# Fitting a minibinder to a strand and a helix of SecB

How does a small protein grip a surface that mixes backbone hydrogen-bonding groups, greasy side chains and positive charges? Each polar group it covers gives up water and needs a new partner, while each hydrocarbon patch needs a matching shape. That is the problem at this site on preprotein translocase subunit SecB, from an unclassified member of Candidatus Altiarchaeales.

Target sequence: MPVINVRITNINGNRNEKAKIKDNIEIKSNFRIVSTKMEKDNSGENLLRVNFSFDVQYNPSVGDIELKGYLLYKSPDLNKLVKESDDKITLEPDIIKEISTVILRESLLESSMIARKLRLPVPIRLPEITAKFQATEFAKAS

Starting binder, 83 residues: MNLGLMMIDFDEESPSIELKSTLKYIGSKIYVVFETKKGYLKVIYDRKTNTLKLLKIYAKNEKIKKKIEKVYEKWYEIAKEEN

In silico complex, binder last:
């Protein structure tokens, strides 16, 4: 598997102790690939570093969770999959799909654990159906 | 979120990817929005009957719209299996 490291580097979680959770809670999630960078490991091999963020808002004013992290992507054909210009790195769609899948899986797992500790609704309740499907599909690939 | 990943897979090259999802709980029903820069999918999922109702699909073009329709169809089949 080309993804060799996934690291959550910042975790922030908040619960408003005055807020009561009602049937009408709204959970908004935002996943972002923030930036990428071409790097070299100690052996001089090319790596793609992908910085990401995942945040969850529990409305109205119930709480929030914020995750930031990165992953490293390593492939012998990385130079062919990545086009670098002055300020931008352009990725082929297949690599974007692969890294997004890993990031979302890890972010949902971590945010669910944080939500449990803060007594917030687990943000993957509808993703329970989606996560079940995702786990089956990608568990065999990993 | 696997369904959200299918929304990202719109034959689009981008150094920055963003996916938003919104879940609003009202009784047994969950109003769901998956949203990207290229389009969105809005549905109602009823937890008690394990059924989906399509509210709206928006897409920049017909090719993307058909991909989003496939996301809804796949979700519908998954929801049926949970019943």
């Amino acid at each position: 598997m080309p993804v060799i490291n996934v690291r959550i580097t910042n975790i922030n979680g908040n619960r408003n102790e005055k807020a009561k959770i009602k049937d009408n809670i709204e959970i908004k999630s935002n996943f972002r690939i923030v930036s990428t960078k071409m790097e070299k490991d100690n052996s001089g091999e090319n790596l793609l570093r992908v910085n990401f963020s995942f945040d969850v808002q529990y409305n109205p004013s119930v709480g929030d969770i914020e995750l930031k992290g990165y992953l490293l992507y390593k492939s012998p054909d990385l130079n062919k999959l990545v086009k670098e210009s002055d300020d931008k790195i352009t990725l082929e769609p297949d690599i974007i799909k692969e890294i997004s899948t890993v990031i979302l899986r890890e972010s949902l797992l971590e945010s669910s654990m944080i939500a449990r500790k803060l007594r917030l609704p687990v943000p993957i309740r509808l993703p329970e159906i989606t996560a079940k499907f995702q786990a089956t599909e990608f568990a065999k690939a990993s | 979120m696997n369904l959200g990943l299918m929304m990202i897979d719109f034959d689009e090259e981008s150094p920055s990817i963003e996916l938003k999802s919104t879940l609003k709980y009202i009784g047994s029903k969950i109003y769901v929005v998956f949203e990207t820069k290229k389009g969105y999918l809005k549905v109602i999922y009823d937890r008690k009957t394990n059924t989906l109702k399509l509210l709206k699909i928006y897409a920049k073009n017909e090719k993307i719209k058909k991909k989003i329709e496939k996301v809804y169809e796949k979700w519908y089949e998954i929801a049926k299996e949970e019943n």

The binder pairs its first strand with target residues I25 to I33 and rests its first helix against target S100, T101 and L104. Every structure and change in binding here is a computer prediction rather than an observation. Each mutant is made from the best design so far, the incumbent, and compared with it.

## 1. K to R at position 24

Binder K24, in the first strand, only grazes target I25 and E26. What does arginine do to binding?

The predicted effect is unfavourable, so lysine stays. The mutant cannot be placed reliably on the target, and lysine's faint contacts do not explain the loss.

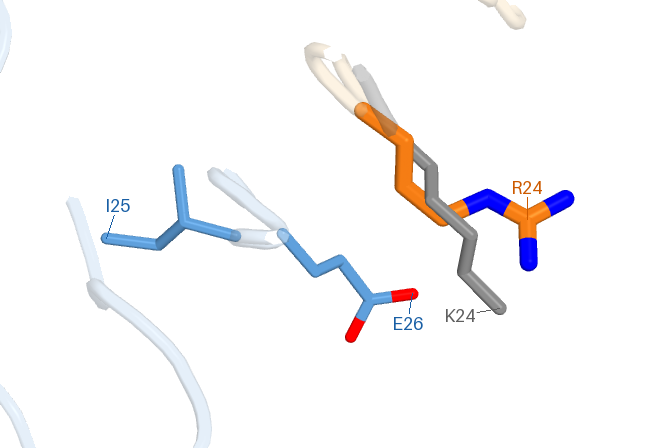
K to R at position 24 beside target I25 and E26, with the old side chain gray, the new one orange and target residues blue. The close-ups each come from a single predicted structure, whose polar contacts are dashed; the discussion ignores those that don't recur across predictions.

## 2. M to Y at position 1

Binder M1, at the chain's tip, has no lasting target contact. How does a tyrosine mutant stack up against the incumbent?

Roughly level in predicted binding, so methionine remains. Tyrosine reaches target Q134, but a contact from a presumably mobile terminus may be worth little.

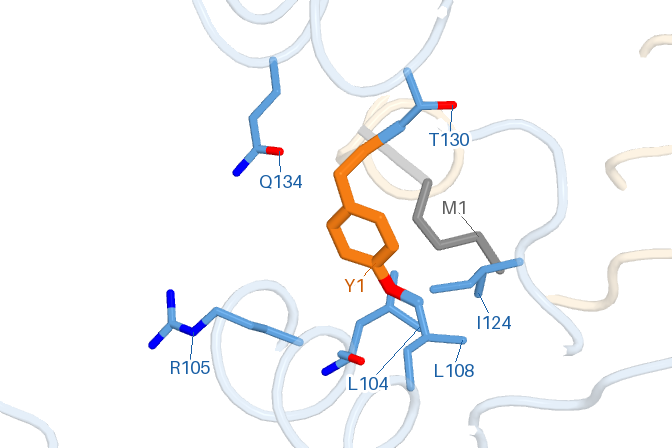
M to Y at position 1, with the old binder overlaid on the new pose, near target L108, I124 and Q134.

## 3. L to E at position 3

Binder L3, in the first helix, has no regular partner on the target. Is the glutamate mutant predicted to bind more strongly?

No, it appears to bind far more weakly and is dropped. No dependable pose emerges. Perhaps a charge disturbs how this helix settles, though the contacts cannot tell us.

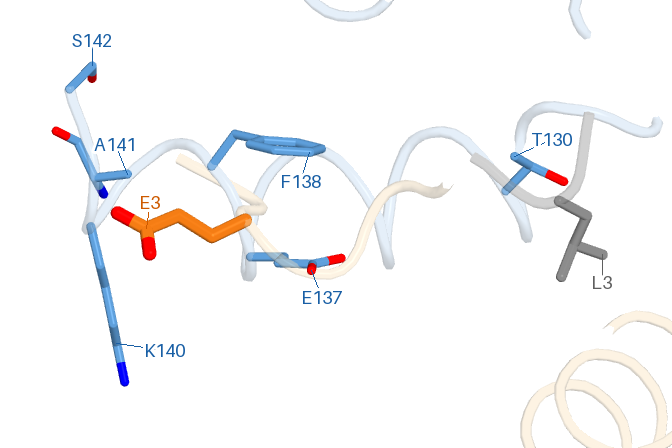
L to E at position 3, overlaid on the earlier pose, with target T130, E137, F138 and K140.

## 4. L to I at position 19

Binder L19, in the first strand, shares a backbone hydrogen bond with target F31. Should we expect isoleucine to boost binding?

No, expect a decline; leucine stays. The mutant's placement is uncertain. Since both residues offer the same backbone groups, side-chain shape probably matters here.

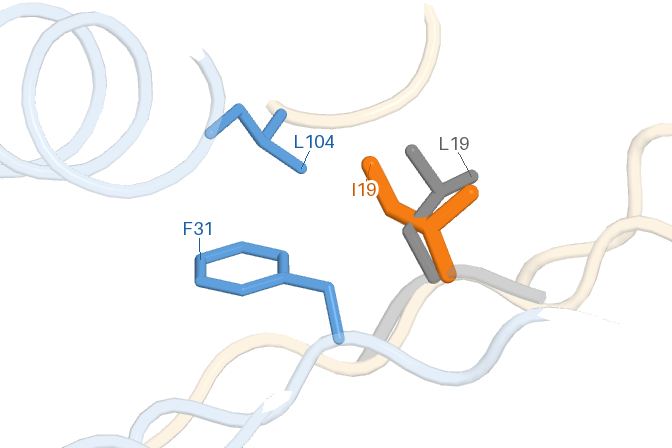
L to I at position 19, overlaid on the earlier pose, with target F31 and L104.

## 5. S to E at position 21

Further along that strand, binder S21 pairs its backbone with target S29. How would you characterise the effect of glutamate?

Unfavourable: predicted binding suffers, and serine is retained. No clear pose is found, but a long, charged side chain may fit poorly where the strands meet.

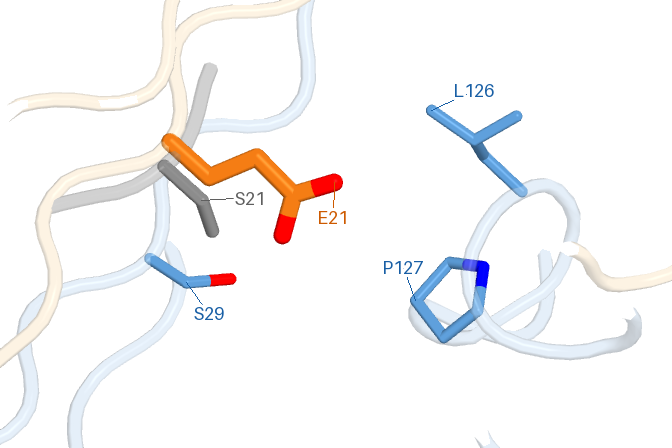
S to E at position 21, overlaid on the earlier pose, with target S29, L126 and P127.

## 6. S to D at position 21 and G to N at position 27

Binder S21 bonds to target S29, while binder G27 sits in a loop without steady target contact. Where does this double mutant stand against the incumbent?

Far behind in predicted binding, with no trustworthy pose, and neither mutation is kept. Both mutants with an acid at position 21 lose ground, suggesting that negative charge is unwelcome there, although the asparagine may share the blame.

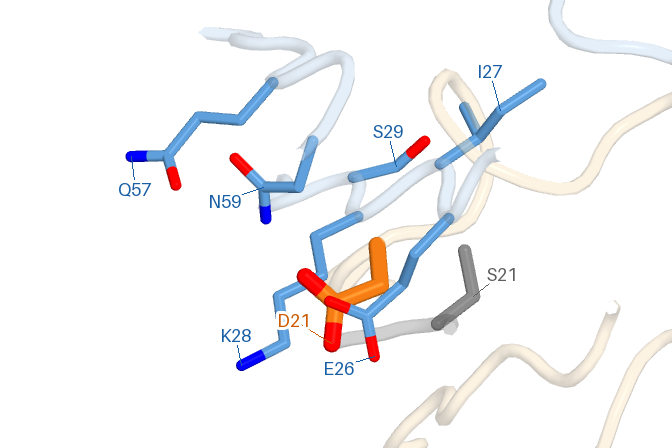
S to D at position 21, overlaid on the earlier pose, with target I27, K28 and S29.

## 7. E to A at position 18 and K to A at position 74

Binder E18, in the first strand, hydrogen-bonds to target N30 and lies against N30 and R32. Binder K74, in the second helix, has no stable target contact. Do two alanines strengthen predicted binding?

No, it appears weaker, and the incumbent stands. The pose is unresolved. Losing glutamate's polar contacts is a plausible cause, but the mutations are not tested separately.

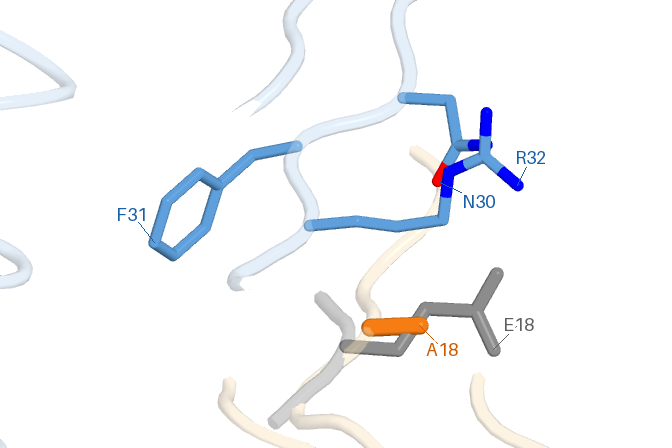
E to A at position 18, with target N30, F31 and R32.

## 8. L to F at position 19

Return to binder L19, the backbone partner of target F31. Should we expect a boost from an aromatic ring?

No, a decline is predicted, and leucine stays. Phenylalanine presses against target F31 without the backbone bond, and the binder shifts. Binder L23 gains target I124, but binder L5 leaves target S100 and binder I8 leaves target F31. In this setting, the ring seems to cost more than it adds.

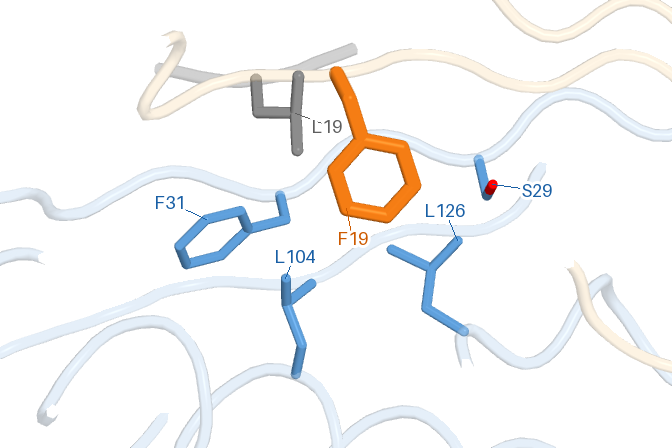
L to F at position 19, with target S29, F31, L104 and L126.

## 9. S to A at position 16 and T to V at position 22

Binder S16, in a loop, brushes target I33; binder T22, in the first strand, rests on target E26 and K28. What is the effect of removing both hydroxyls?

Strongly favourable: predicted binding improves greatly, and this mutant becomes the incumbent. Valine keeps threonine's partners, while alanine skims target F31, I96 and S100. The pose shifts, bringing binder D11 to target S100 and L104 and moving binder I8 from target F31 to L108. Binder L5 leaves target S100 and T101.

Valine favours strands and may suit the hydrocarbon stems of its charged neighbours, but this pair alone cannot assign the credit.

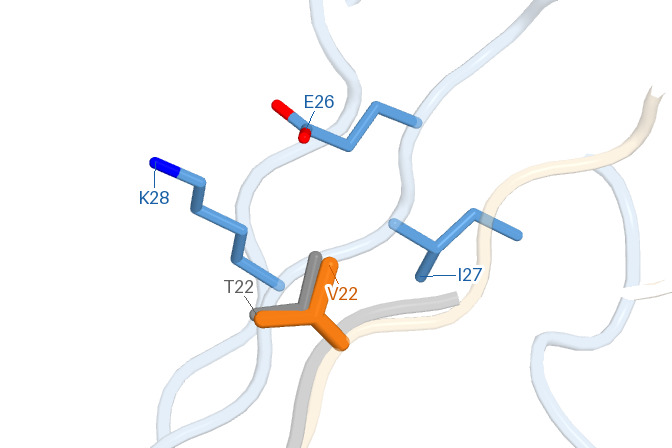
T to V at position 22, with target E26, I27 and K28.

## 10. R to E at position 47

Binder R47, in a loop, makes no steady target contact, though in the starting design it lies near target R125. How does the charge-reversed mutant compare?

It comes out ahead in predicted binding and takes over as incumbent. Glutamate has no direct partner either. Among changes elsewhere, binder N2 meets target P127, binder I8 trades target L108 for L104, and binder S21 loses a hydrogen bond to target S29. Relief of longer-range repulsion is a reasonable inference.

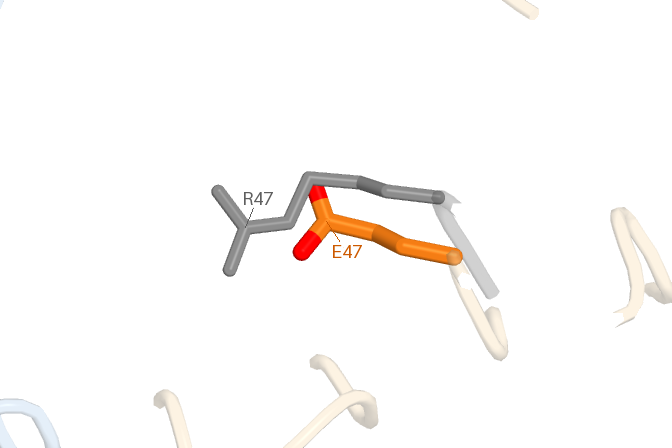
R to E at position 47, with no target residue close enough to draw.

## 11. D to L at position 11

Binder D11, in the first helix, hydrogen-bonds to target S100 and touches target L104. Is the leucine mutant predicted to bind more strongly?

Yes, it appears to, and it becomes the incumbent. Leucine nestles against target S100, T101 and L104. Binder M7 moves from target L108 to L104, and binder S21 regains its bond to target S29. Covering this surface with hydrocarbon probably costs less than stripping water from a carboxylate, even one with a hydrogen bond.

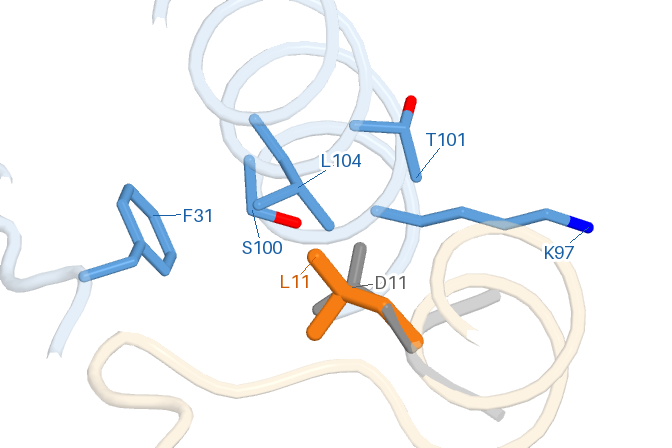
D to L at position 11, with target S100, T101 and L104.

## 12. E to H at position 12

Next along the helix, binder E12 lies against target K97 and T101. Should we expect histidine to help?

No, expect little change in binding; glutamate stays. Histidine keeps only target K97, suggesting that neither the negative charge nor the second contact is essential.

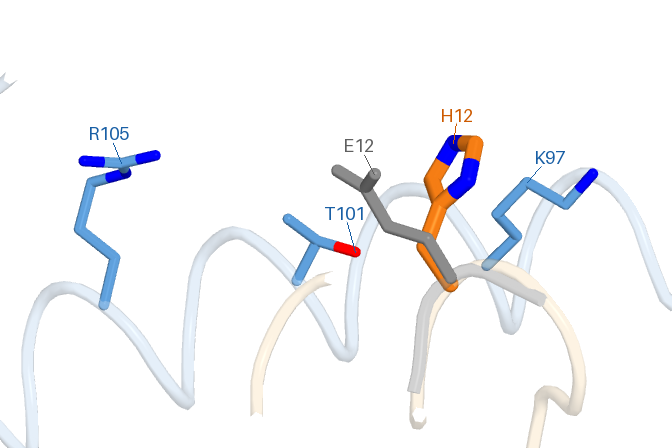
E to H at position 12, with target K97, T101 and R105.

## 13. G to L at position 4

Binder G4, early in the first helix, forms a backbone hydrogen bond with target R125. What effect does leucine have?

An unfavourable one: computed binding suffers, so glycine remains. Leucine reaches target L108 and I124, and some packing appears elsewhere, but the backbone bond disappears and binder L5 loses target P127. Glycine probably permits a close approach that extra packing cannot replace.

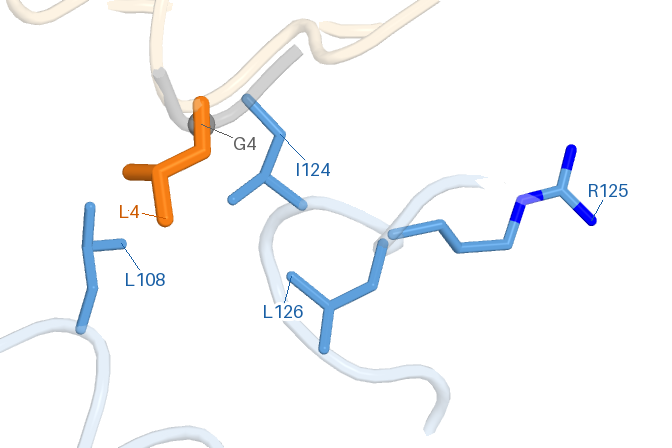
G to L at position 4, with target L108, I124, R125 and L126.

## 14. I to G at position 17 and L to F at position 19

Binder I17, in a loop, and binder L19 meet target I33 and F31 respectively, each through packing and a backbone bond. How does this double mutant measure up?

About level in predicted binding, and it is not adopted. Both backbone bonds survive. Glycine gives up its packing, phenylalanine touches target F31 and L104, and binder E18 loses target N30. Gains may offset losses, or the current pose may accommodate the ring better than in mutant 8.

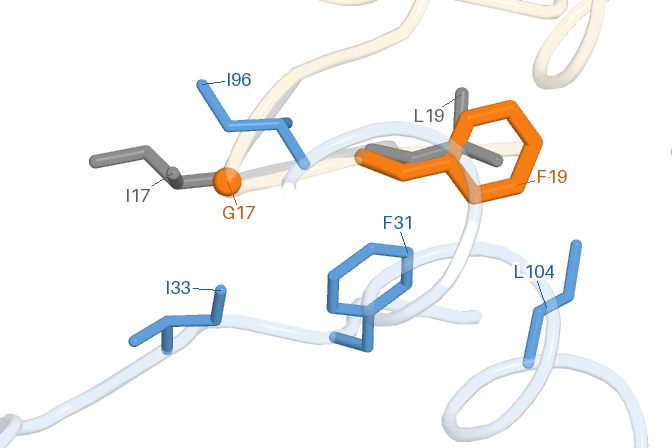
L to F at position 19 and I to G at position 17, with target F31, I33, I96 and L104.

## 15. A to S at position 16

Binder A16 lightly touches target F31, I96 and S100. Does restoring serine give stronger predicted binding?

No, it appears comparable, and alanine stays. Serine makes the same faint contacts. This reversal suggests that valine at position 22 supplies most of the gain in mutant 9, although the background has since changed.

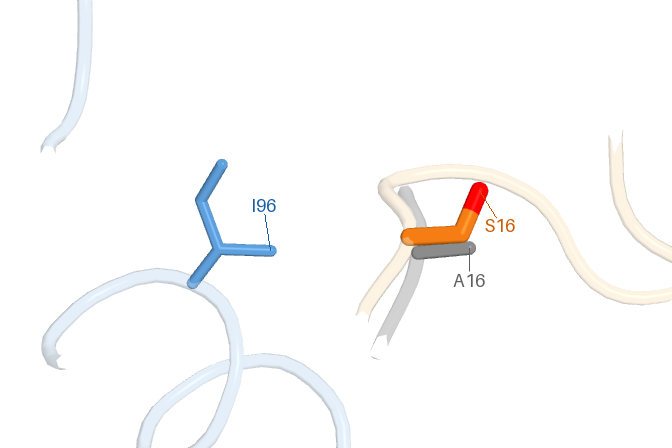
A to S at position 16, with target I96.

## 16. Y to F at position 25

Binder Y25, in the first strand, leans on target I25 and bonds to its backbone. Should removing the hydroxyl boost binding?

No change is expected, and tyrosine is retained. Phenylalanine preserves both interactions and adds target I27, so the hydroxyl seems dispensable.

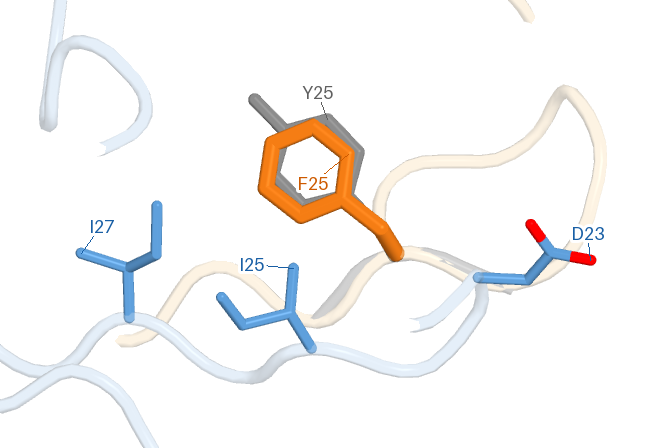
Y to F at position 25, with target D23, I25 and I27.

## 17. L to I at position 11 and A to Q at position 16

Binder L11 sits against target S100, T101 and L104, while binder A16 grazes target F31, I96 and S100. How would you characterise the combined mutations?

Neutral: modelled binding is essentially unaltered, and neither is carried forward. Both new residues touch the same partners, though only lightly. Position 11 may need hydrophobic character more than an exact shape, unless the two mutations compensate for each other.

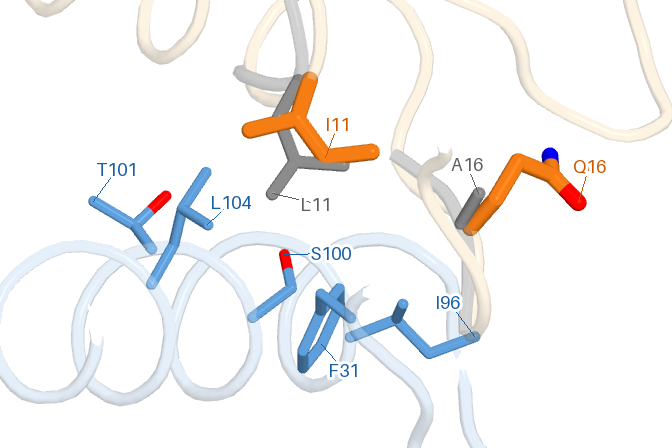
L to I at position 11 and A to Q at position 16, with target F31, I96, S100, T101 and L104.

## 18. G to L at position 4 and I to W at position 17

Binder G4 bonds to the backbone of target R125; binder I17 bonds to and rests against target I33. How does this bulkier mutant stack up?

Far behind in predicted binding, so it is discarded. It has no reliable pose. Leucine alone already hurts, and the larger loss suggests that tryptophan adds a penalty, perhaps through crowding.

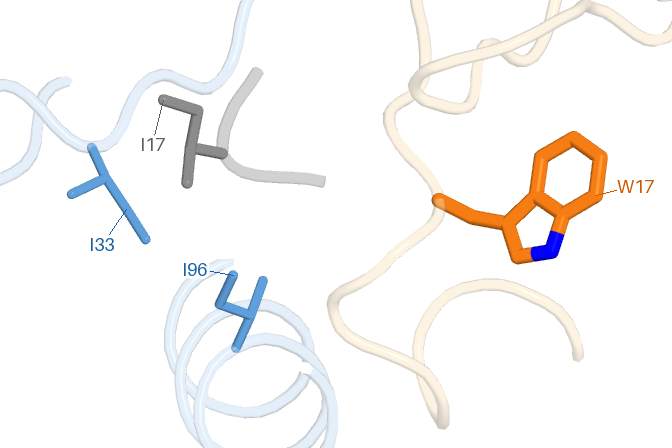
I to W at position 17, overlaid on the earlier pose, with target I33 and I96.

## 19. E to L at position 12

Binder E12 still contacts target K97 and T101. Is a leucine mutant predicted to bind more strongly?

No, it looks comparable, and the incumbent holds. Leucine keeps both contacts. With glutamate, histidine and leucine faring alike, this position seems tolerant.

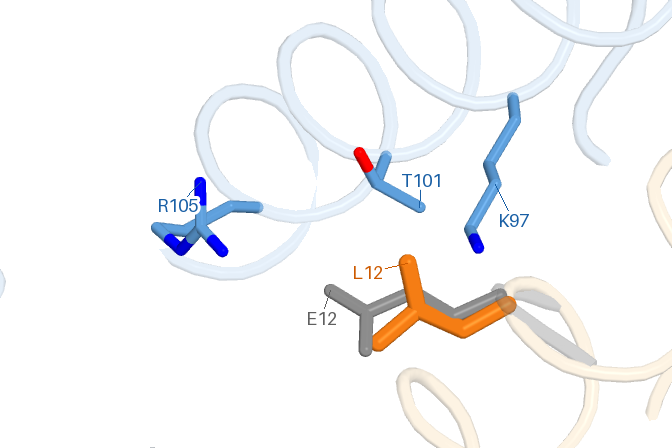
E to L at position 12, with target K97, T101 and R105.

## What does this target want?

The best design overall is mutant 11: MNLGLMMIDFLEESPAIELKSVLKYIGSKIYVVFETKKGYLKVIYDEKTNTLKLLKIYAKNEKIKKKIEKVYEKWYEIAKEEN

It carries D to L at position 11, S to A at position 16, T to V at position 22 and R to E at position 47. Its interface is modelled with confidence, and its predicted binding is far better than at the start.

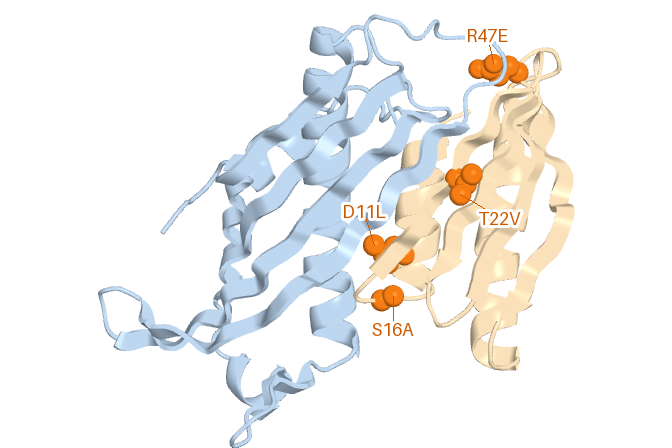
The final complex, with the target pale blue, the binder pale orange and side chains that differ from the start as orange spheres.

The predictions favour a backbone ladder joining binder positions 17, 19, 21, 23 and 25 to target I33, F31, S29, I27 and I25. Along it, they favour leucine at 19, small neutral serine at 21, and probably glutamate at 18 and valine at 22. In the binder's first helix, they favour glycine at 4 beside target R125 and an aliphatic side chain at 11 against target S100, T101 and L104. At binder position 47, glutamate is preferred to arginine.

Binder positions 1, 12, 16 and 25 tolerate the substitutions tried. The predictions argue against acids at 3 and 21, isoleucine at 19, arginine at 24, and bulk at 4 and possibly 17, while phenylalanine at 19 brings no gain. They favour hydrophobic packing where it leaves the backbone hydrogen bonds intact.